Q: What surface does this 72-residue minibinder cover on its target, a calcineurin-like phosphoesterase domain-containing protein from Euryarchaeota?

Target: MPQTRILAFSDLAWGTREKGSAGGRVGIGSFLRPIEETDPAIVIFAGDGAYDRCSRSRLDETELFLGLLREIAAGGRHCVVVEGNNDDTMGTYGRVRDAAKEKPHIHEISGKAETVQGIRFLGVPTGKERRMARSAEGPVDIVVAHAPLADRIWLFDLPAACILTGHYGMMIARIAGKAYVALDCSPASYAVIDWEEGWRRIGYAAGSCRIELHPAEEGAATGCDPNELRDLTEGRGALSYRDEVEVLQRAKREVATLGREEVSRRLLGLGIKKTHIERYLGKRRARPSTPAARSRNGVR

Starting binder: SLQVDIQIGPNSNENTLFLINTPIRLLRIHLRRFEAKGDKLTPEEKEVKKKVKKAIKELEDKRKAVKEEMAK

The two are predicted to dock like this:
Amino acid sequence: MPQTRILAFSDLAWGTREKGSAGGRVGIGSFLRPIEETDPAIVIFAGDGAYDRCSRSRLDETELFLGLLREIAAGGRHCVVVEGNNDDTMGTYGRVRDAAKEKPHIHEISGKAETVQGIRFLGVPTGKERRMARSAEGPVDIVVAHAPLADRIWLFDLPAACILTGHYGMMIARIAGKAYVALDCSPASYAVIDWEEGWRRIGYAAGSCRIELHPAEEGAATGCDPNELRDLTEGRGALSYRDEVEVLQRAKREVATLGREEVSRRLLGLGIKKTHIERYLGKRRARPSTPAARSRNGVR
Amino acid sequence: SLQVDIQIGPNSNENTLFLINTPIRLLRIHLRRFEAKGDKLTPEEKEVKKKVKKAIKELEDKRKAVKEEMAK
């Protein structure tokens, strides 16, 4: 039997139409219902608890989020909260920190590791993912980051059993014993993790859709070797400039032995952009890219 | 043993493309490491290599289908 149940939400959809409810809109009760049904000891919020963009109507989402956190804490359950890219507007992050100071069951963990109910969480704020990966000494059970999974491949360097993200989409995966959970907007979707010295089951709900993930027969996930994943890259700013230069410099030394074509295939397999490879191996400049920031316009 | 189980829920086409690229890249790193070992693979490792290849192909087929749908 699982010793600890964890319910995970992300990107809270305050005020949207609640499916299966005649005329109802998402409010605090919409989150309390799955909380009561699953009976978790810990509720995770993987960012964007409020979408507050310089509009007076947005101040209600911050109050709703704080009210929800306080209701969960008053019920004796723990909240684990990480800042998302939209929480920063109008001081939502600061107010969550103030609530955490008042209520010991509310844990705002952006930028730090904290043990809650015997489970060690690492909260990774957007934009600091690689530095946090390198500074996280010792075992981490669950990484909570808001950053999109596809953009943040370096999160897989962390010695953790589970990496939980928000921002984009709905996915669960087990790869090399490590669990990856990408959360969509809540409460229409959410994940439940049954934990006993590692994750024992991850259930993902979206309306009537149910997806489950179980560990390998060898018991709890052991995670991926961070050193085997160090060279993994994805072209949308996945590596720091320094890390990518180190990879390219090592690859350049291998050209005399393996040939340029084979080295280029290996670098492409690591996700390094073709234009950057050509710059290092063939003296071509990297082309200026259109910023990916325009794809964030209007995204929750 | 290296086991792969990837389940992608209902998502917009754009989100599906973002989600699917990370597992493909991770699996290709494992595949390249199996290929580097060549004849030194144990029977168990050979079976995992087959599963990794299959998983990559399934994900790439899904990615292609999503891209084709978006082009409409």

A: It covers an exposed strand and the hydrophobic patch beside it. The binder's strand and flanking loops form backbone hydrogen bonds along target Met170 to Ala176, while its first helix lies across target Phe156, Met171 and Ile175. All structures and binding effects here come from a model's predictions, not from measurements.

Q: With the start as the incumbent, the best design so far, what does Asn11Gln do?

A: The modelled interface is about as good as before, so the incumbent stays. In a binder loop, Asn11 touches target Gly169 and Met170 and hydrogen-bonds to the Met170 backbone. In a shifted pose, the longer glutamine keeps only the touch on Met170, at no evident cost.

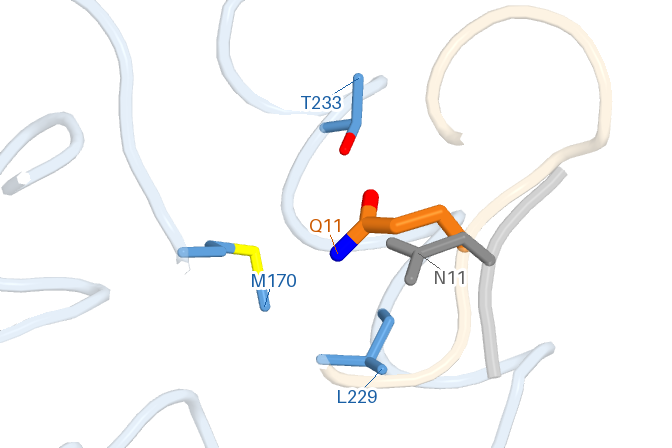
Asn11Gln is shown with target Met170, Leu229 and Thr233, with the old side chain gray, the new one orange and target residues blue. These views use one predicted model apiece and draw its polar contacts as dashes; some don't hold up in repeat predictions, and the text doesn't count them.

Q: How does Pro23Met fare?

A: The modelled interface improves greatly, and this variant becomes the incumbent. Proline in the binder's first helix meets only target Met171, whereas methionine also reaches Phe156. The pose shifts, bringing binder Arg25 against target Ile153. A flexible hydrophobic side chain probably fills this patch better, and removing proline may also steady the helix.

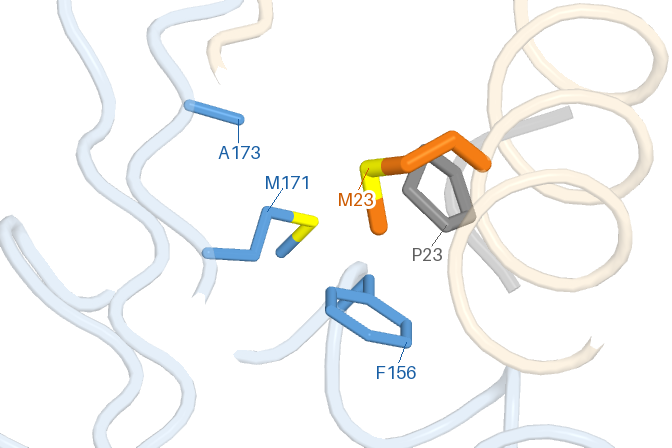
Pro23Met is shown with target Phe156, Met171 and Ala173.

Q: What about Val4Ala, in the binder's strand?

A: It is far less likely to bind, by the model, and is dropped. Both side chains only graze target Arg174, so their own contacts do not explain this. The pose moves, and binder Gln3 loses its backbone hydrogen bond to target Ala176. Valine favors strand geometry more than alanine does, so it may hold this segment in shape.

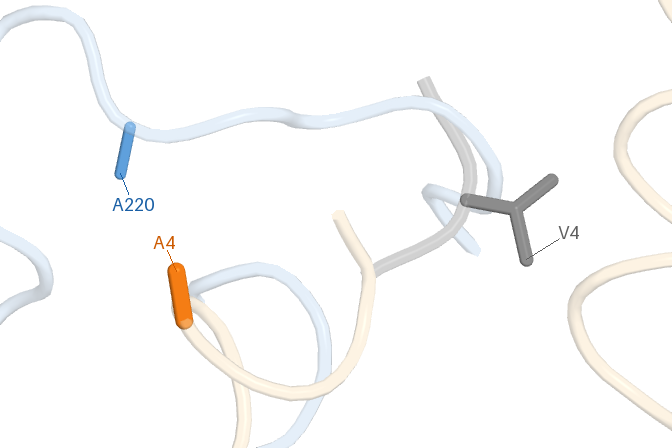
Val4Ala appears with target Ala220.

Q: And Pro10Val + Leu26Phe?

A: The predicted effect is strongly negative, and neither is kept. In the incumbent, loop residue Pro10 touches target Leu229, and helix residue Leu26 rests against target Phe156 and Tyr180. The model cannot place the variant reliably, so there are no new contacts to interpret. A loosened loop or a crowding ring could be responsible.

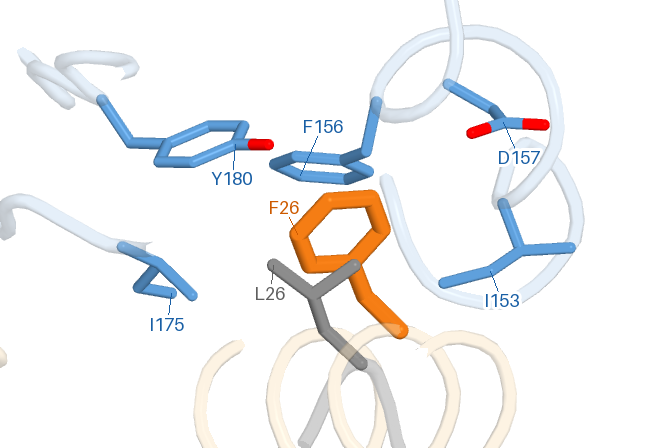
Leu26Phe is drawn with target Ile153, Phe156, Asp157, Ile175 and Tyr180.

Q: What comes of Gln3Asp + Val48Phe?

A: This variant is expected to be a stronger binder, and both mutations join the incumbent. Binder Gln3, in the opening loop, touches target Arg174 and Glu217. Aspartate forms a salt bridge with Arg174 and keeps the backbone bond to target Ala176. In the second helix, Val48 has no lasting contact, but phenylalanine reaches Ala176 in the shifted pose. Charge pairing and added nonpolar cover are both plausible gains, and their shares cannot be separated.

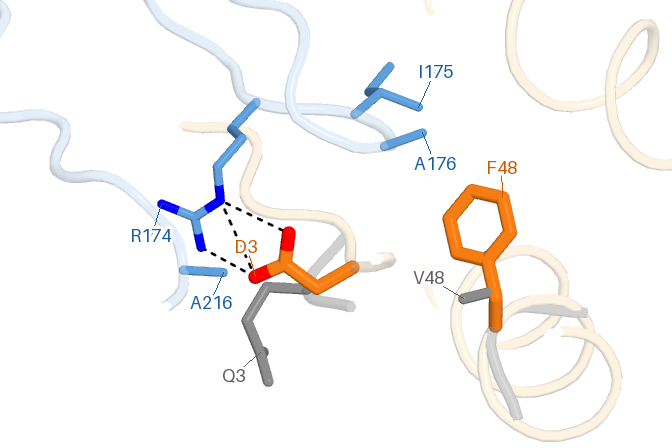
Gln3Asp + Val48Phe is shown with target Arg174, Ile175, Ala176 and Ala216.

Q: How does Pro10Trp + Thr22Leu compare?

A: The modelled interface deteriorates, so the incumbent stands. Binder Pro10 now lies against target Met170 and Cys209, while tryptophan merely brushes Met170. Binder position 22 meets target Phe156 as either threonine or leucine. The pose shifts, and binder Gln7 loses its hydrogen bond to the target Glu212 backbone. Both variants replacing Pro10 lose ground, which suggests its rigidity helps, but each carries another mutation.

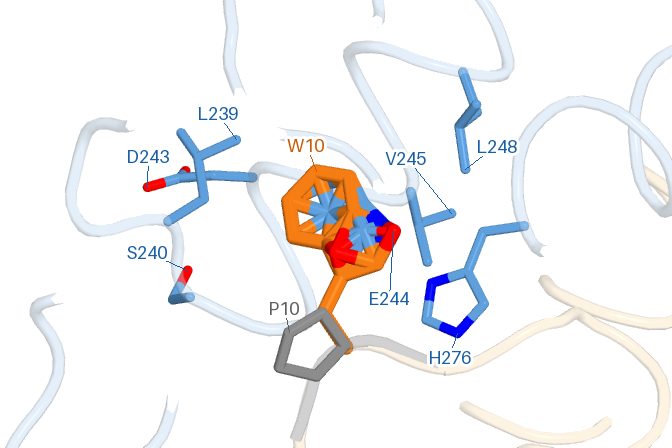
Pro10Trp appears with target residues including Leu239, Asp243, Val245 and His276.

Q: What happens with Leu26Ala + Glu35Gln?

A: A weaker binder is expected, and the pair is set aside. Binder Leu26 spans target Phe156, Ile175 and Tyr180, but alanine reaches only Phe156. Position 35, further along the same helix, has no consistent target contact in either form. Lost hydrophobic cover is the likelier cause, though Leu26Ala is not tested alone.

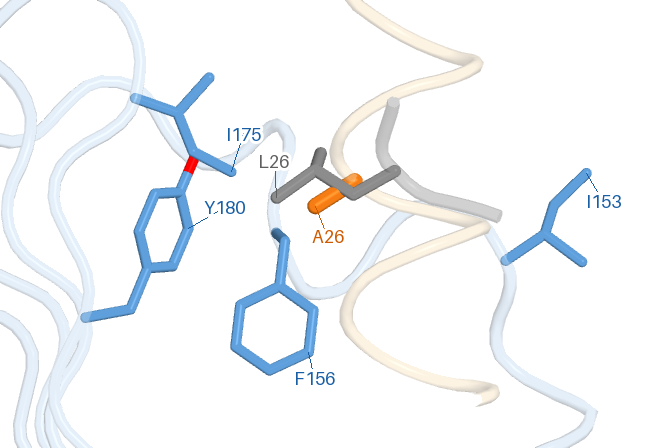
Leu26Ala is drawn with target Ile153, Phe156, Ile175 and Tyr180.

Q: And Asp3Glu + Val4Trp?

A: The modelled interface deteriorates sharply, and neither carries forward. Glutamate keeps the backbone bond to target Ala176 but, despite its charge, loses the Arg174 salt bridge. Tryptophan leans on target Ile175, which valine only skims, and in the altered pose binder Phe48 leaves Ala176. The bulky ring may displace this end of the binder, or the longer acid may fit poorly.

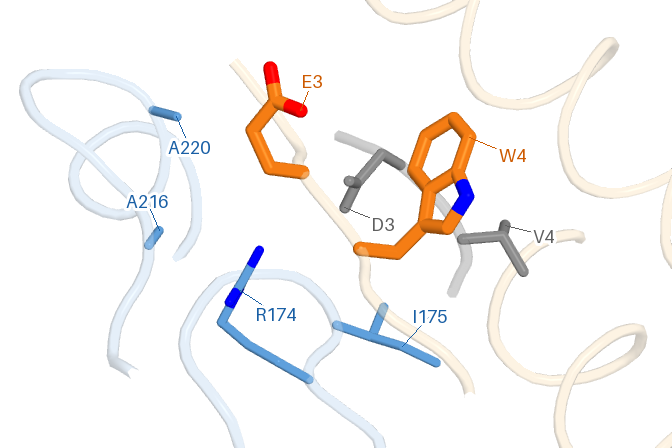
Asp3Glu + Val4Trp is shown with target Arg174, Ile175, Ala216 and Ala220.

Q: What does Asn11Met do?

A: Its predicted effect is negative, so asparagine stays. Methionine touches target Gly169 but gives up both the contact with Met170 and the hydrogen bond to its backbone. Asn11Gln loses that bond without penalty, so the bond alone is not the explanation. Keeping a polar amide against Met170 may be what counts.

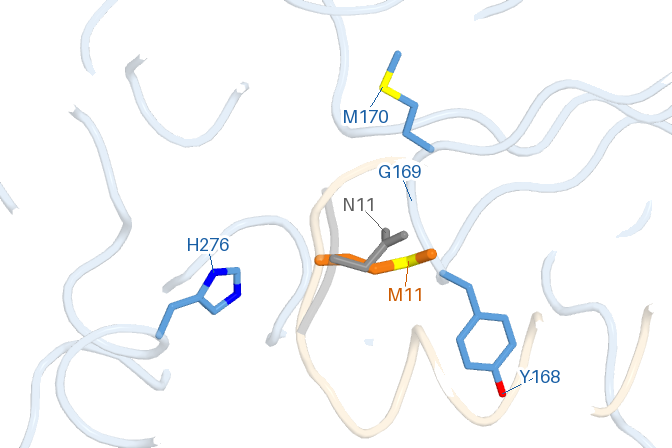
Asn11Met appears with target Tyr168, Gly169, Met170 and His276.

Q: How about Ile29Phe, in the first helix?

A: By the model, it is less likely to bind, and the incumbent remains. Isoleucine sits against target Ile153, whereas phenylalanine meets Gly271 instead. Binder Arg33 also loses its salt bridge to target Asp157. The ring seems to suit this spot less well than a compact, branched side chain.

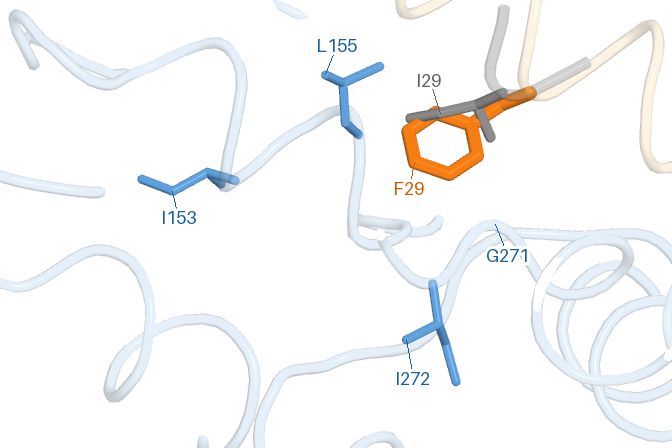
Ile29Phe is drawn with target Ile153, Leu155, Gly271 and Ile272.

Q: What is the result of Phe34Leu?

A: The modelled interface improves, making this variant the incumbent. Neither residue at this first-helix position makes sustained contact with the target, so the contacts offer no explanation. An effect on the binder's own fold is possible.

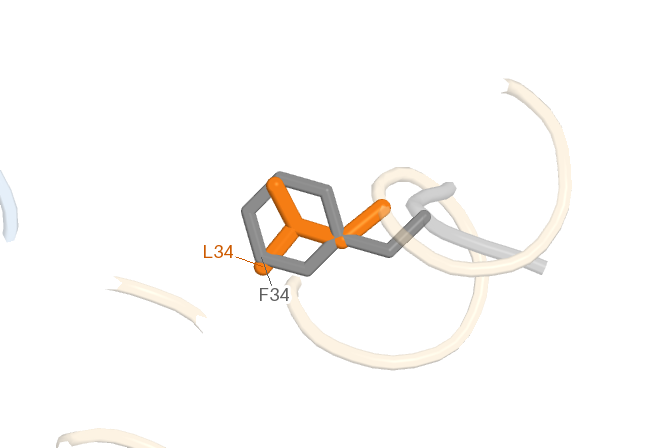
Phe34Leu is shown with no target residue near enough to draw.

Q: And Ile8Phe?

A: The predicted effect is neutral, and isoleucine stays. Either side chain on the binder's strand lies against target Met171. Binder Ile6 gains contact with Met171, and binder Asn15 with target Gly169, so the larger hydrophobic residue appears to be accommodated without being useful.

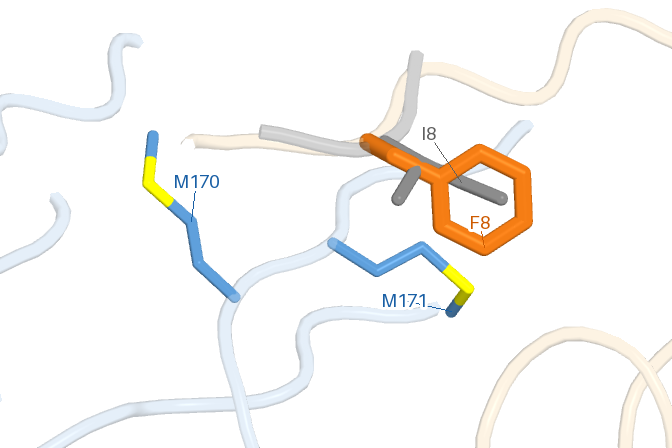
Ile8Phe appears with target Met170 and Met171.

Q: How does Gly9Phe do?

A: It is about as likely to bind, by the model, and is not adopted. This loop position keeps its backbone bond to target Met170, and the ring adds contacts with Met170, Ile172, Tyr204 and Ile211. Other hydrogen bonds rearrange, and binder Asp5 loses its salt bridge to target Arg174. The gains and losses may cancel.

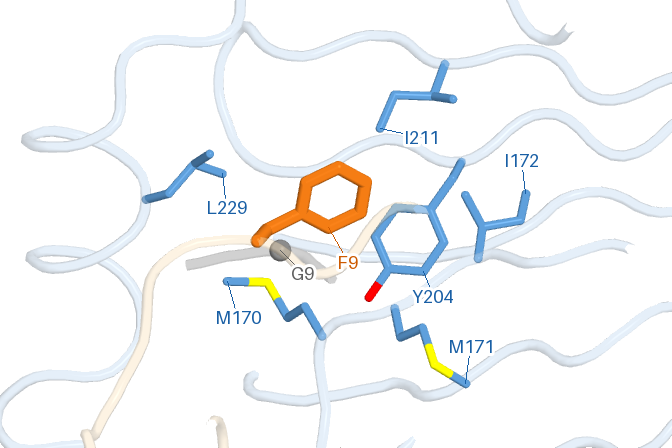
Gly9Phe is drawn with target residues including Met170, Ile172, Tyr204 and Ile211.

Q: What about Asn11Gln + Glu60Lys?

A: Expected binding is essentially unchanged, so the incumbent holds. Here glutamine retains asparagine's contacts with target Gly169 and Met170, including the hydrogen bond, consistent with either amide serving. Binder position 60, in the second helix, does not engage the target steadily with either charge.

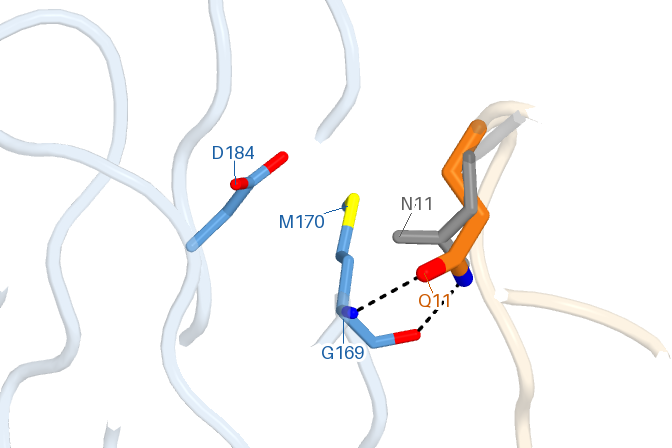
Asn11Gln is shown with target Gly169, Met170 and Asp184.

Q: Which design is best overall?

A: It is the one carrying Gln3Asp + Pro23Met + Phe34Leu + Val48Phe. Its interface is confidently predicted, and it is expected to be a much stronger binder than the start.

Final binder: SLDVDIQIGPNSNENTLFLINTMIRLLRIHLRRLEAKGDKLTPEEKEFKKKVKKAIKELEDKRKAVKEEMAK

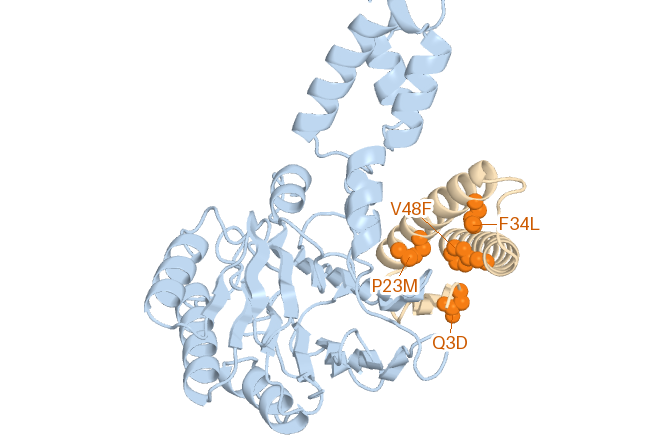
The final complex has the target pale blue and the binder pale orange, with side chains that differ from the start as orange spheres.

Q: What does this target want from a binder?

A: The predictions favor backbone pairing from binder positions 3, 5, 7 and 9 to target Ala176, Arg174, Ile172 and Met170. Aspartates at binder positions 3 and 5 complement Arg174, valine is preferred at 4, and an amide side chain suits 11.

They also favor a hydrophobic helix face. Binder Met23 over target Phe156 and Met171 is the clearest gain, alongside Leu26 against target Phe156, Ile175 and Tyr180, and Ile29 against target Ile153. Binder Arg33 pairs with target Asp157. Binder Leu34 helps for unclear reasons, while Phe48 is supported only together with Asp3.

In the binder, the predictions argue against proline at 23, alanine at 4, methionine at 11 and phenylalanine at 29. Paired mutations also caution, less certainly, against replacing Pro10, resizing Leu26, lengthening Asp3 or placing tryptophan at 4. Aromatic rings at 8 or 9 are tolerated, but the extra contact brings no predicted benefit.